Client: Which surface of my target, a DUF302 domain-containing protein from Reichenbachiella, does this antibody Fv cover?

Target: MSTHRSVGQDPTIYVSPHNIDQTLSNVYVGIDRNSHKYINTLYYQADSTGIGEFVGSVYVVEFSMDHIEDLVSCEPTVAFDLPLKIMIWEEQGDVYLSYVNPFVFKRRYFIKGCDELLDQVNKAMIRIVNDAIRTN

Starting Fv: VH: EVQLVQSGAEVKKPGESLKISCKGSGYDFNPHWIAWVRQMPGKGLEWMGMILFIDNITRYSPSFQGQVTISADKSITTAYLQWSSLKASDTAMYYCARGRGVFNLELPYWGQGTLVTVSS VL: DIVMTQTPLSSPVTLGQPASISCRSSQSLVYSNGDSLLSWLQQRPGQPPRLLIYKASDRFSGVPDRFSGSGAGTDFTLKISRVEAEDVGVYYCMQDLEPPLTFGGGTKVEIK

Structure prediction before any mutation:
């Protein structure tokens, strides 16, 4: 039985119809509305003097959800990718969101079990992002 | 106990600038946002916009975009509402309000209001 | 913007009798978790607004149980089971699904 994996398709990227401030505030509101816990926001700025091609602002919103410690009990090395993160950035006037698909953790850390929790994490990420980019 | 204390009433002439304040106290946990709400004499409530203290993100109602400036001093949990040039139509009561929880948009906590009177 | 429509504009009520206020939104206020994100506020004469109900039906702390909210989606109701003298004021519905937050036009409750 073949396993299909989208090589190079992680992280998942969404386009926001909103400006960066609206998108960020929508993500914050979504974390609160779903009873997740905001932890911190990391900010990075790349300007035209950098060695790479990207120029713009990047925000990494860190948060936790109930029972995330159960994932650690399945495999402690997964903590390298915790807390959970949603990345928001602006590039040439467009605003993007992304997160690492939680099932990537399963492959990366060789997690056995915890599929239901990984699915719950994925659904939480999708819900926050979809609500943040909603137009109606 | 959560309290929002606003600056005192103002009497101004058209064309003058004004900055009013809203200081939060009685909470020490999480970042919160502050909204500004206008109530014109004898009228209902109008949401003007909000500011999130943690990263100074502002959102304005389209009706107020470019008409006022919302800002904050994060170190003292104080939000500001500012006009560069007041008009007589800015005569109103101005409330600040805070959400129920972190980033929550519900409005359980209200300041006492700041009456702004603009007349020639 | 989400338009909020309140009826009636004025509700004169005999002391001890019930009052009912309706609110409609121009679009669904249901969040993806199933909650309807509608609040009810009370503004007594000369006072700032006060939150009564959030999420359509949840009473805020310290609010008497004679106040109840119901409805979902686009149609909502605030009921006061027995109006007391202290209930005089203007009542507003407010959607808090998305900025800009928007209010109904208000309903004045008064004793006749």
């Amino acid at each position: 039985m073949s396993t299909h994996r989208s090589v190079g398709q992680d992280p998942t990227i969404y386009v926001s119809p909103h400006n960066i401030d609206q998108t960020l505030s929508n993500v914050y509101v979504g974390i609160d509305r779903n009873s997740h816990k905001y932890i911190n926001t990391l900010y990075y700025q790349a300007d035209s003097t950098g060695i790479g091609e990207f120029v713009g602002s990047v925000y990494v919103v860190e948060f936790s959800m109930d029972h995330i410690e159960d994932l650690v009990s399945c495999e402690p090395t997964v903590a390298f990718d915790l807390p959970l993160k949603i990345m928001i950035w602006e590039e040439q006037g467009d605003v993007y969101l992304s997160y690492v698909n939680p099932f990537v953790f399963k492959r990366r850390y060789f997690i056995k079990g915890c599929d239901e929790l990984l699915d719950q994490v994925n659904k939480a990420m999708i819900r926050i992002v979809n609500d943040a980019i909603r137009t109606n | 106990e959560v309290q929002l204390v606003q600056s005192g009433a103002e009497v101004k002439k058209p064309g003058e600038s004004l900055k009013i304040s809203c200081k939060g106290s009685g909470y020490d946990f999480n970042p919160h946002w502050i909204a500004w709400v206008r109530q014109m004499p004898g009228k209902g409530l109008e949401w003007m916009g909000m500011i999130l203290f943690i990263d100074n993100i502002t959102r304005y109602s389209p009706s107020f975009q470019g008409q006022v400036t919302i800002s904050a001093d994060k170190s003292i949990t104080t939000a500001y509402l500012q006009w560069s040039s007041l008009k007589a139509s800015d005569t109103a009561m101005y409330y600040c309000a805070r959400g129920r929880g972190v980033f929550n948009l519900e409005l359980p906590y209200w300041g006492q209001g700041t009456l702004v009177t603009v007349s020639s | 913007d989400i338009v909020m429509t309140q009826t009636p504009l004025s509700s004169p009520v005999t002391l001890g009798q019930p009052a009912s206020i309706s609110c409609r939104s121009s679009q669904s206020l249901v969040y993806s978790n199933g909650d309807s994100l509608l609040s009810w506020l009370q503004q007594r004469p000369g006072q700032p607004p006060r939150l009564l109900i959030y999420k359509a039906s949840d009473r805020f702390s310290g609010v008497p149980d004679r106040f109840s909210g119901s409805g979902a989606g686009t149609d909502f109701t605030l009921k006061i089971s027995r109006v007391e003298a202290e209930d005089v004021g203007v009542y507003y519905c407010m959607q808090d699904l998305e900025p800009p937050l928007t209010f109904g036009g208000g309903t004045k409750v008064e004793i006749k």

Consultant: A mostly helical one. Numbering each chain sequentially, the heavy chain covers target Asp21 to Asp32 and nearby Tyr38 on a strand, while the light chain meets target Arg33, Asn34, Arg127 and Asp131. All structures and binding changes here are computed predictions, not observations. Each mutant is compared with the template, the best design so far.

Client: What does asparagine in place of light Ser32 do?

Consultant: Predicted binding is far weaker. This CDR-L1 serine hydrogen-bonds to target Asp131 and, through its backbone, to target Arg127. The mutant has no reliable pose, so I can only infer that the larger amide fits poorly there.

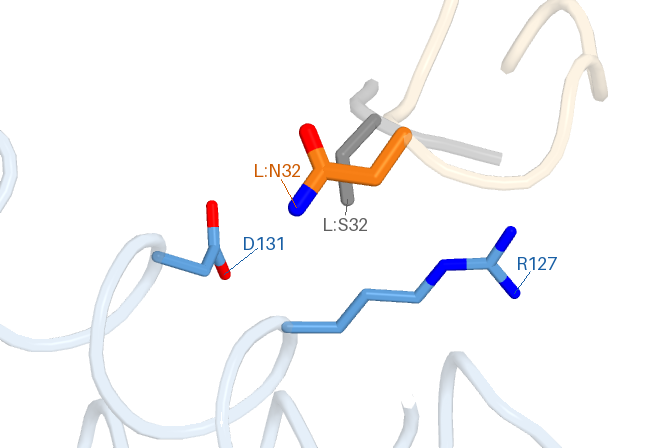
Asparagine (orange) in place of light Ser32 (gray), with target Arg127 and Asp131 (blue). In every panel, a dashed line is a polar contact in that particular model; the text counts only contacts that most of the models share.

Client: How about lysine in place of heavy Arg59, tyrosine in place of heavy Asn104 and glutamate in place of light Tyr31?

Consultant: That mutant comes out far behind in the prediction. In the template, heavy Arg59 hydrogen-bonds to target Gln22, Ser25 and Asn26, heavy Asn104 to target Asp32, and light Tyr31 to target Asn34 and Asp131. Glutamate might repel that last aspartate, but the pose is uncertain and no single substitution can be blamed.

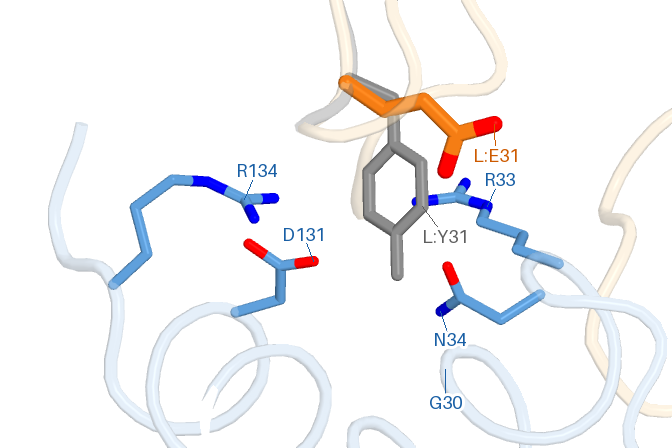
Glutamate in place of light Tyr31, overlaid on the template's pose, with target Arg33, Asn34 and Asp131.

Client: And serine in place of heavy Asn104?

Consultant: It is predicted to bind better, and becomes the template. Serine keeps the hydrogen bond from CDR-H3 to target Asp32. Meanwhile heavy Pro31 gains contact with target Tyr38, and heavy Trp33 with target Ser25 and Val29. The shorter side chain may let the heavy chain settle closer.

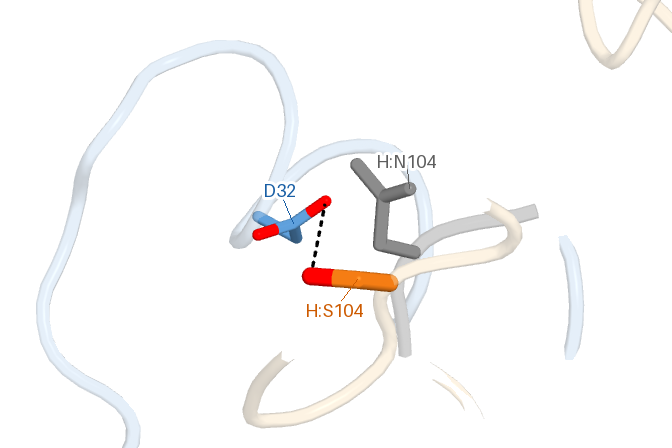
Serine in place of heavy Asn104, with target Asp32.

Client: What about isoleucine in place of both heavy Pro31 and heavy Phe103, with tyrosine in place of heavy Leu105?

Consultant: Together they are predicted to diminish binding sharply. The proline lies against target Tyr38, the phenylalanine against target Tyr28 and Tyr38, and the leucine against target Val29. Reshaping all three plausibly spoils this hydrophobic fit, though no dependable pose shows how.

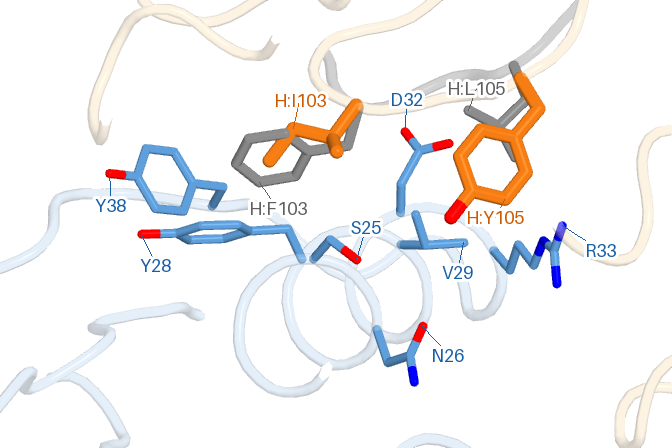
Isoleucine in place of heavy Phe103 and tyrosine in place of heavy Leu105, with target Tyr28, Val29 and Tyr38.

Client: Tyrosine in place of heavy Phe103, alone?

Consultant: It is predicted to be strongly deleterious. The template's ring nestles against target Tyr28 and Tyr38, whereas the mutant cannot be placed with confidence. Tyrosine adds only a hydroxyl, which may lack room or a hydrogen-bond partner.

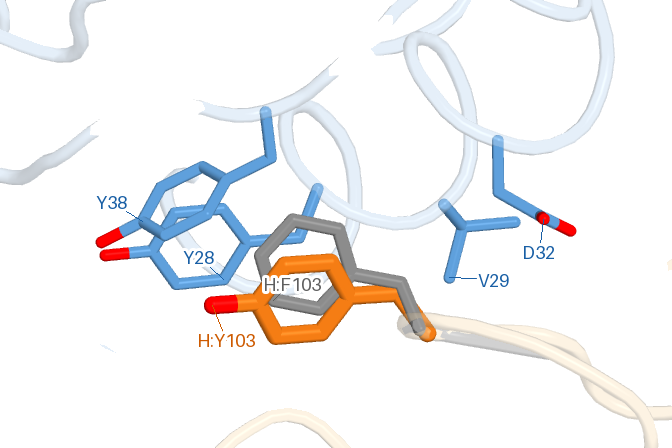
Tyrosine in place of heavy Phe103, with target Tyr28, Val29, Asp32 and Tyr38.

Client: And leucine in place of heavy Phe103?

Consultant: That is predicted to be neutral, so the template keeps phenylalanine. Leucine holds on to both target tyrosines and adds target Ile31, while heavy Ile54 picks up target Tyr28. A suitably shaped nonpolar side chain can apparently stand in for the ring.

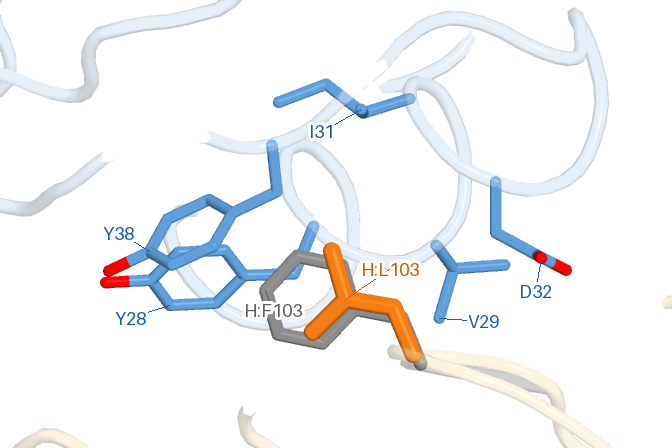
Leucine in place of heavy Phe103, with target Tyr28, Ile31 and Tyr38.

Client: What happens with tyrosine in place of light Leu37?

Consultant: Predicted binding is stronger, and the substitution joins the template. Both side chains rest against target Arg33 from CDR-L1, but an aromatic ring may better suit arginine's flat, positive end. Elsewhere, heavy Trp33 loses target Val29 and heavy Arg59 loses its bond to target Asn26. A close approach between like charges, heavy Glu106 and target Asp32, also disappears, which may help.

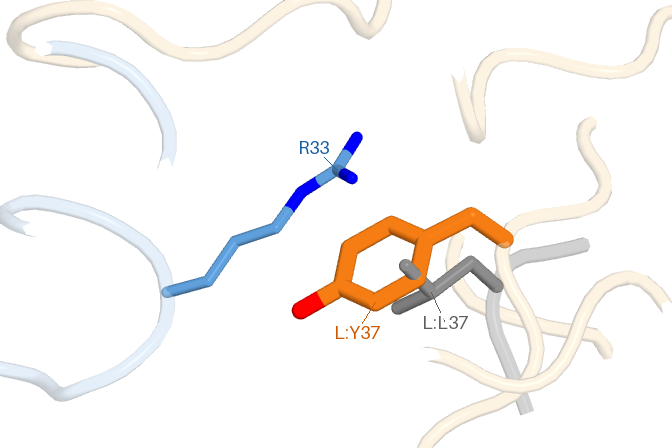
Tyrosine in place of light Leu37, with target Arg33.

Client: Aspartate in place of heavy Val102?

Consultant: Predicted binding is about unchanged, and valine stays. It only grazes target Asp32 and Tyr38, and aspartate grazes just the former. This CDR-H3 position seems too peripheral for the charge to matter much.

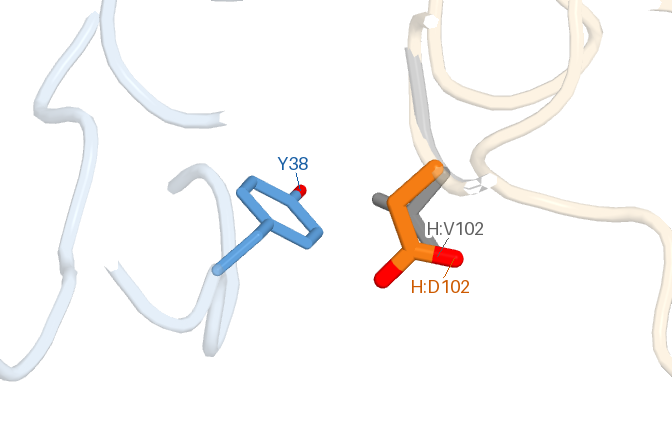
Aspartate in place of heavy Val102, with target Tyr38.

Client: How does tyrosine in place of heavy Phe103 fare on the current template?

Consultant: It is predicted to bind far worse here too. This time there is a pose, with tyrosine meeting target Tyr28 and Tyr38 as phenylalanine does. The contacts don't explain the loss, so a cost of burying the hydroxyl remains an inference.

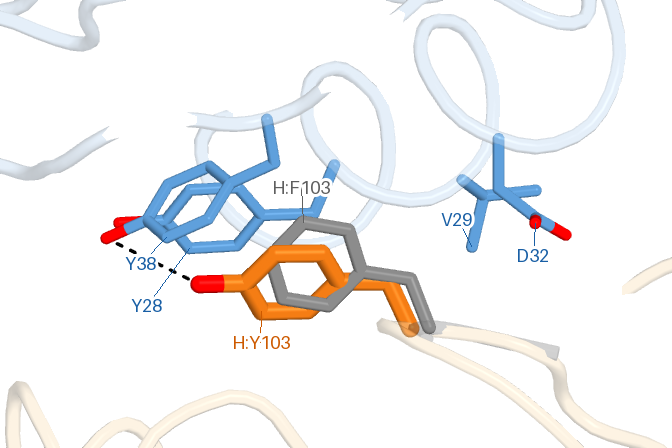
Tyrosine in place of heavy Phe103, with target Tyr28, Val29, Asp32 and Tyr38.

Client: And tyrosine in place of light Leu97?

Consultant: It comes out level in the prediction and is not kept. Either residue hydrogen-bonds to target Arg33 through the CDR-L3 backbone, which probably explains why the side chain makes little difference.

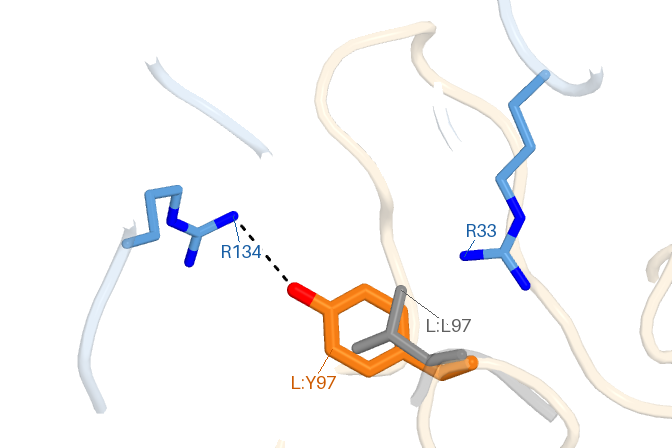
Tyrosine in place of light Leu97, with target Arg33 and Arg134.

Client: What of asparagine in place of heavy Phe103, arginine in place of light Tyr31 and serine in place of light Asn33?

Consultant: Predicted binding is much weaker. The mutant puts a polar group where phenylalanine met the target tyrosines, removes the light ring that lay on target Arg33 and bonded to target Asp131, and shortens a side chain that reached the backbone of target Arg33. Any of these could contribute, and no trustworthy pose emerges.

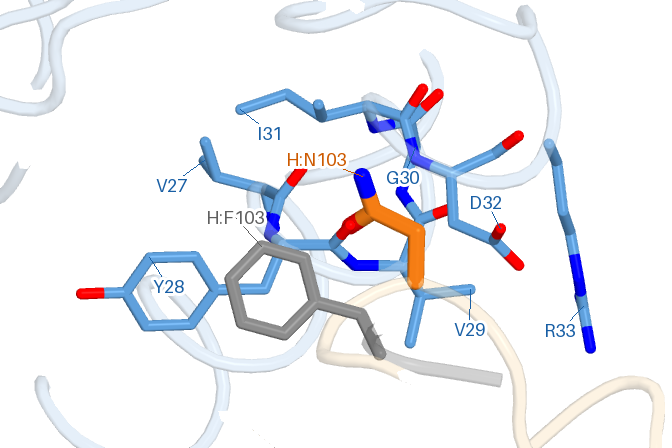
Asparagine in place of heavy Phe103, overlaid on the template's pose, with target Val27 through Arg33.

Client: Phenylalanine in place of heavy Asp55?

Consultant: It comes out behind in the prediction, so aspartate stays. This CDR-H2 residue gives up its hydrogen bond to target Tyr28, and the new ring lies against target Thr41, Tyr43 and Tyr59 instead. That packing apparently fails to repay the lost bond.

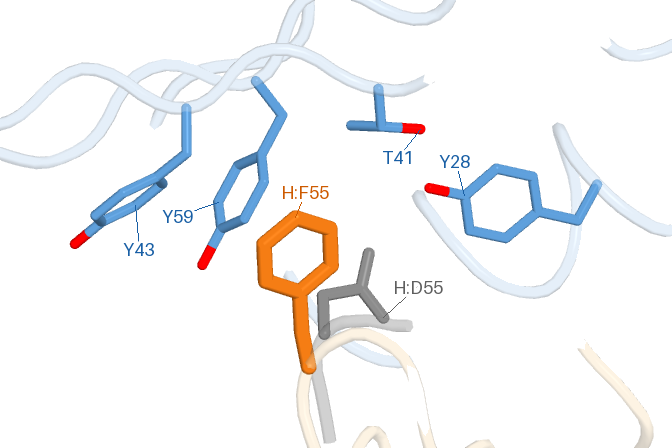
Phenylalanine in place of heavy Asp55, with target Tyr28, Thr41, Tyr43 and Tyr59.

Client: How about threonine in place of heavy Pro31, leucine in place of heavy Ile54 and isoleucine in place of heavy Val102?

Consultant: The trio is predicted to boost binding and is carried forward. In CDR-H1, proline has no consistent contact in this template, whereas threonine meets target Tyr38. Heavy Leu54 spans target Tyr28 and Tyr38, where isoleucine reached only the latter. Heavy Ile102 merely brushes target Asp32. Fuller packing around the tyrosines is a plausible cause, but the credit cannot be divided.

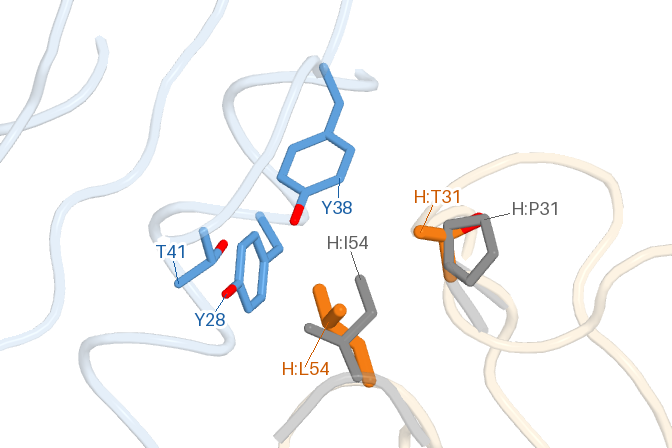
Leucine in place of heavy Ile54 and threonine in place of heavy Pro31, with target Tyr28, Tyr38 and Thr41.

Client: And isoleucine in place of heavy Phe103, by itself?

Consultant: It is predicted to diminish binding greatly. Isoleucine keeps target Tyr28 but loses target Tyr38, lying against target Asp32 instead. Since leucine was tolerated on an earlier template, shape seems to matter: branching next to the backbone may keep isoleucine from bridging both rings.

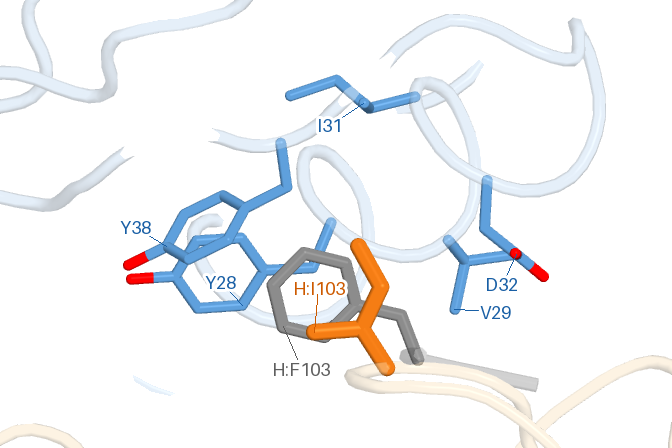
Isoleucine in place of heavy Phe103, with target Tyr28, Asp32 and Tyr38.

Client: Which design ranks highest overall?

Consultant: The one with heavy Thr31, Leu54, Ile102 and Ser104, plus light Tyr37. It is predicted to bind far better than the starting Fv, with a confidently modelled interface.

Its sequence: VH: EVQLVQSGAEVKKPGESLKISCKGSGYDFNTHWIAWVRQMPGKGLEWMGMILFLDNITRYSPSFQGQVTISADKSITTAYLQWSSLKASDTAMYYCARGRGIFSLELPYWGQGTLVTVSS VL: DIVMTQTPLSSPVTLGQPASISCRSSQSLVYSNGDSYLSWLQQRPGQPPRLLIYKASDRFSGVPDRFSGSGAGTDFTLKISRVEAEDVGVYYCMQDLEPPLTFGGGTKVEIK

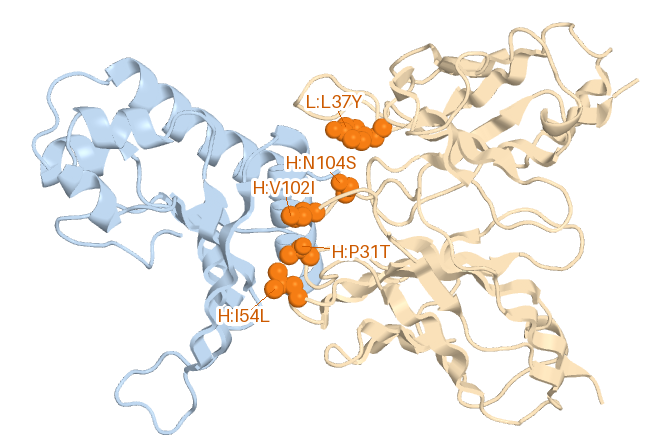
The whole final complex, with the target pale blue, the binder pale orange and side chains that differ from the start as orange spheres.

Client: So what does this target want from a binder?

Consultant: The predictions favor snug packing around target Tyr28 and Tyr38. Heavy 103 should be nonpolar and reach both, as phenylalanine or leucine does. Heavy Thr31 and Leu54 flank it, though their benefit is predicted only as a set with heavy Ile102. Short polar side chains suit the neighbouring hydrogen bonds: heavy Asp55 to target Tyr28, and heavy Ser104 to target Asp32.

On the light chain, they favor Tyr37 against target Arg33, with light Tyr31 and Ser32 retained to bond with target Asp131. Heavy 102 and light 97 appear more forgiving. They argue against tyrosine or isoleucine at heavy 103, phenylalanine at heavy 55, asparagine at light 32, and replacing several established contacts at once.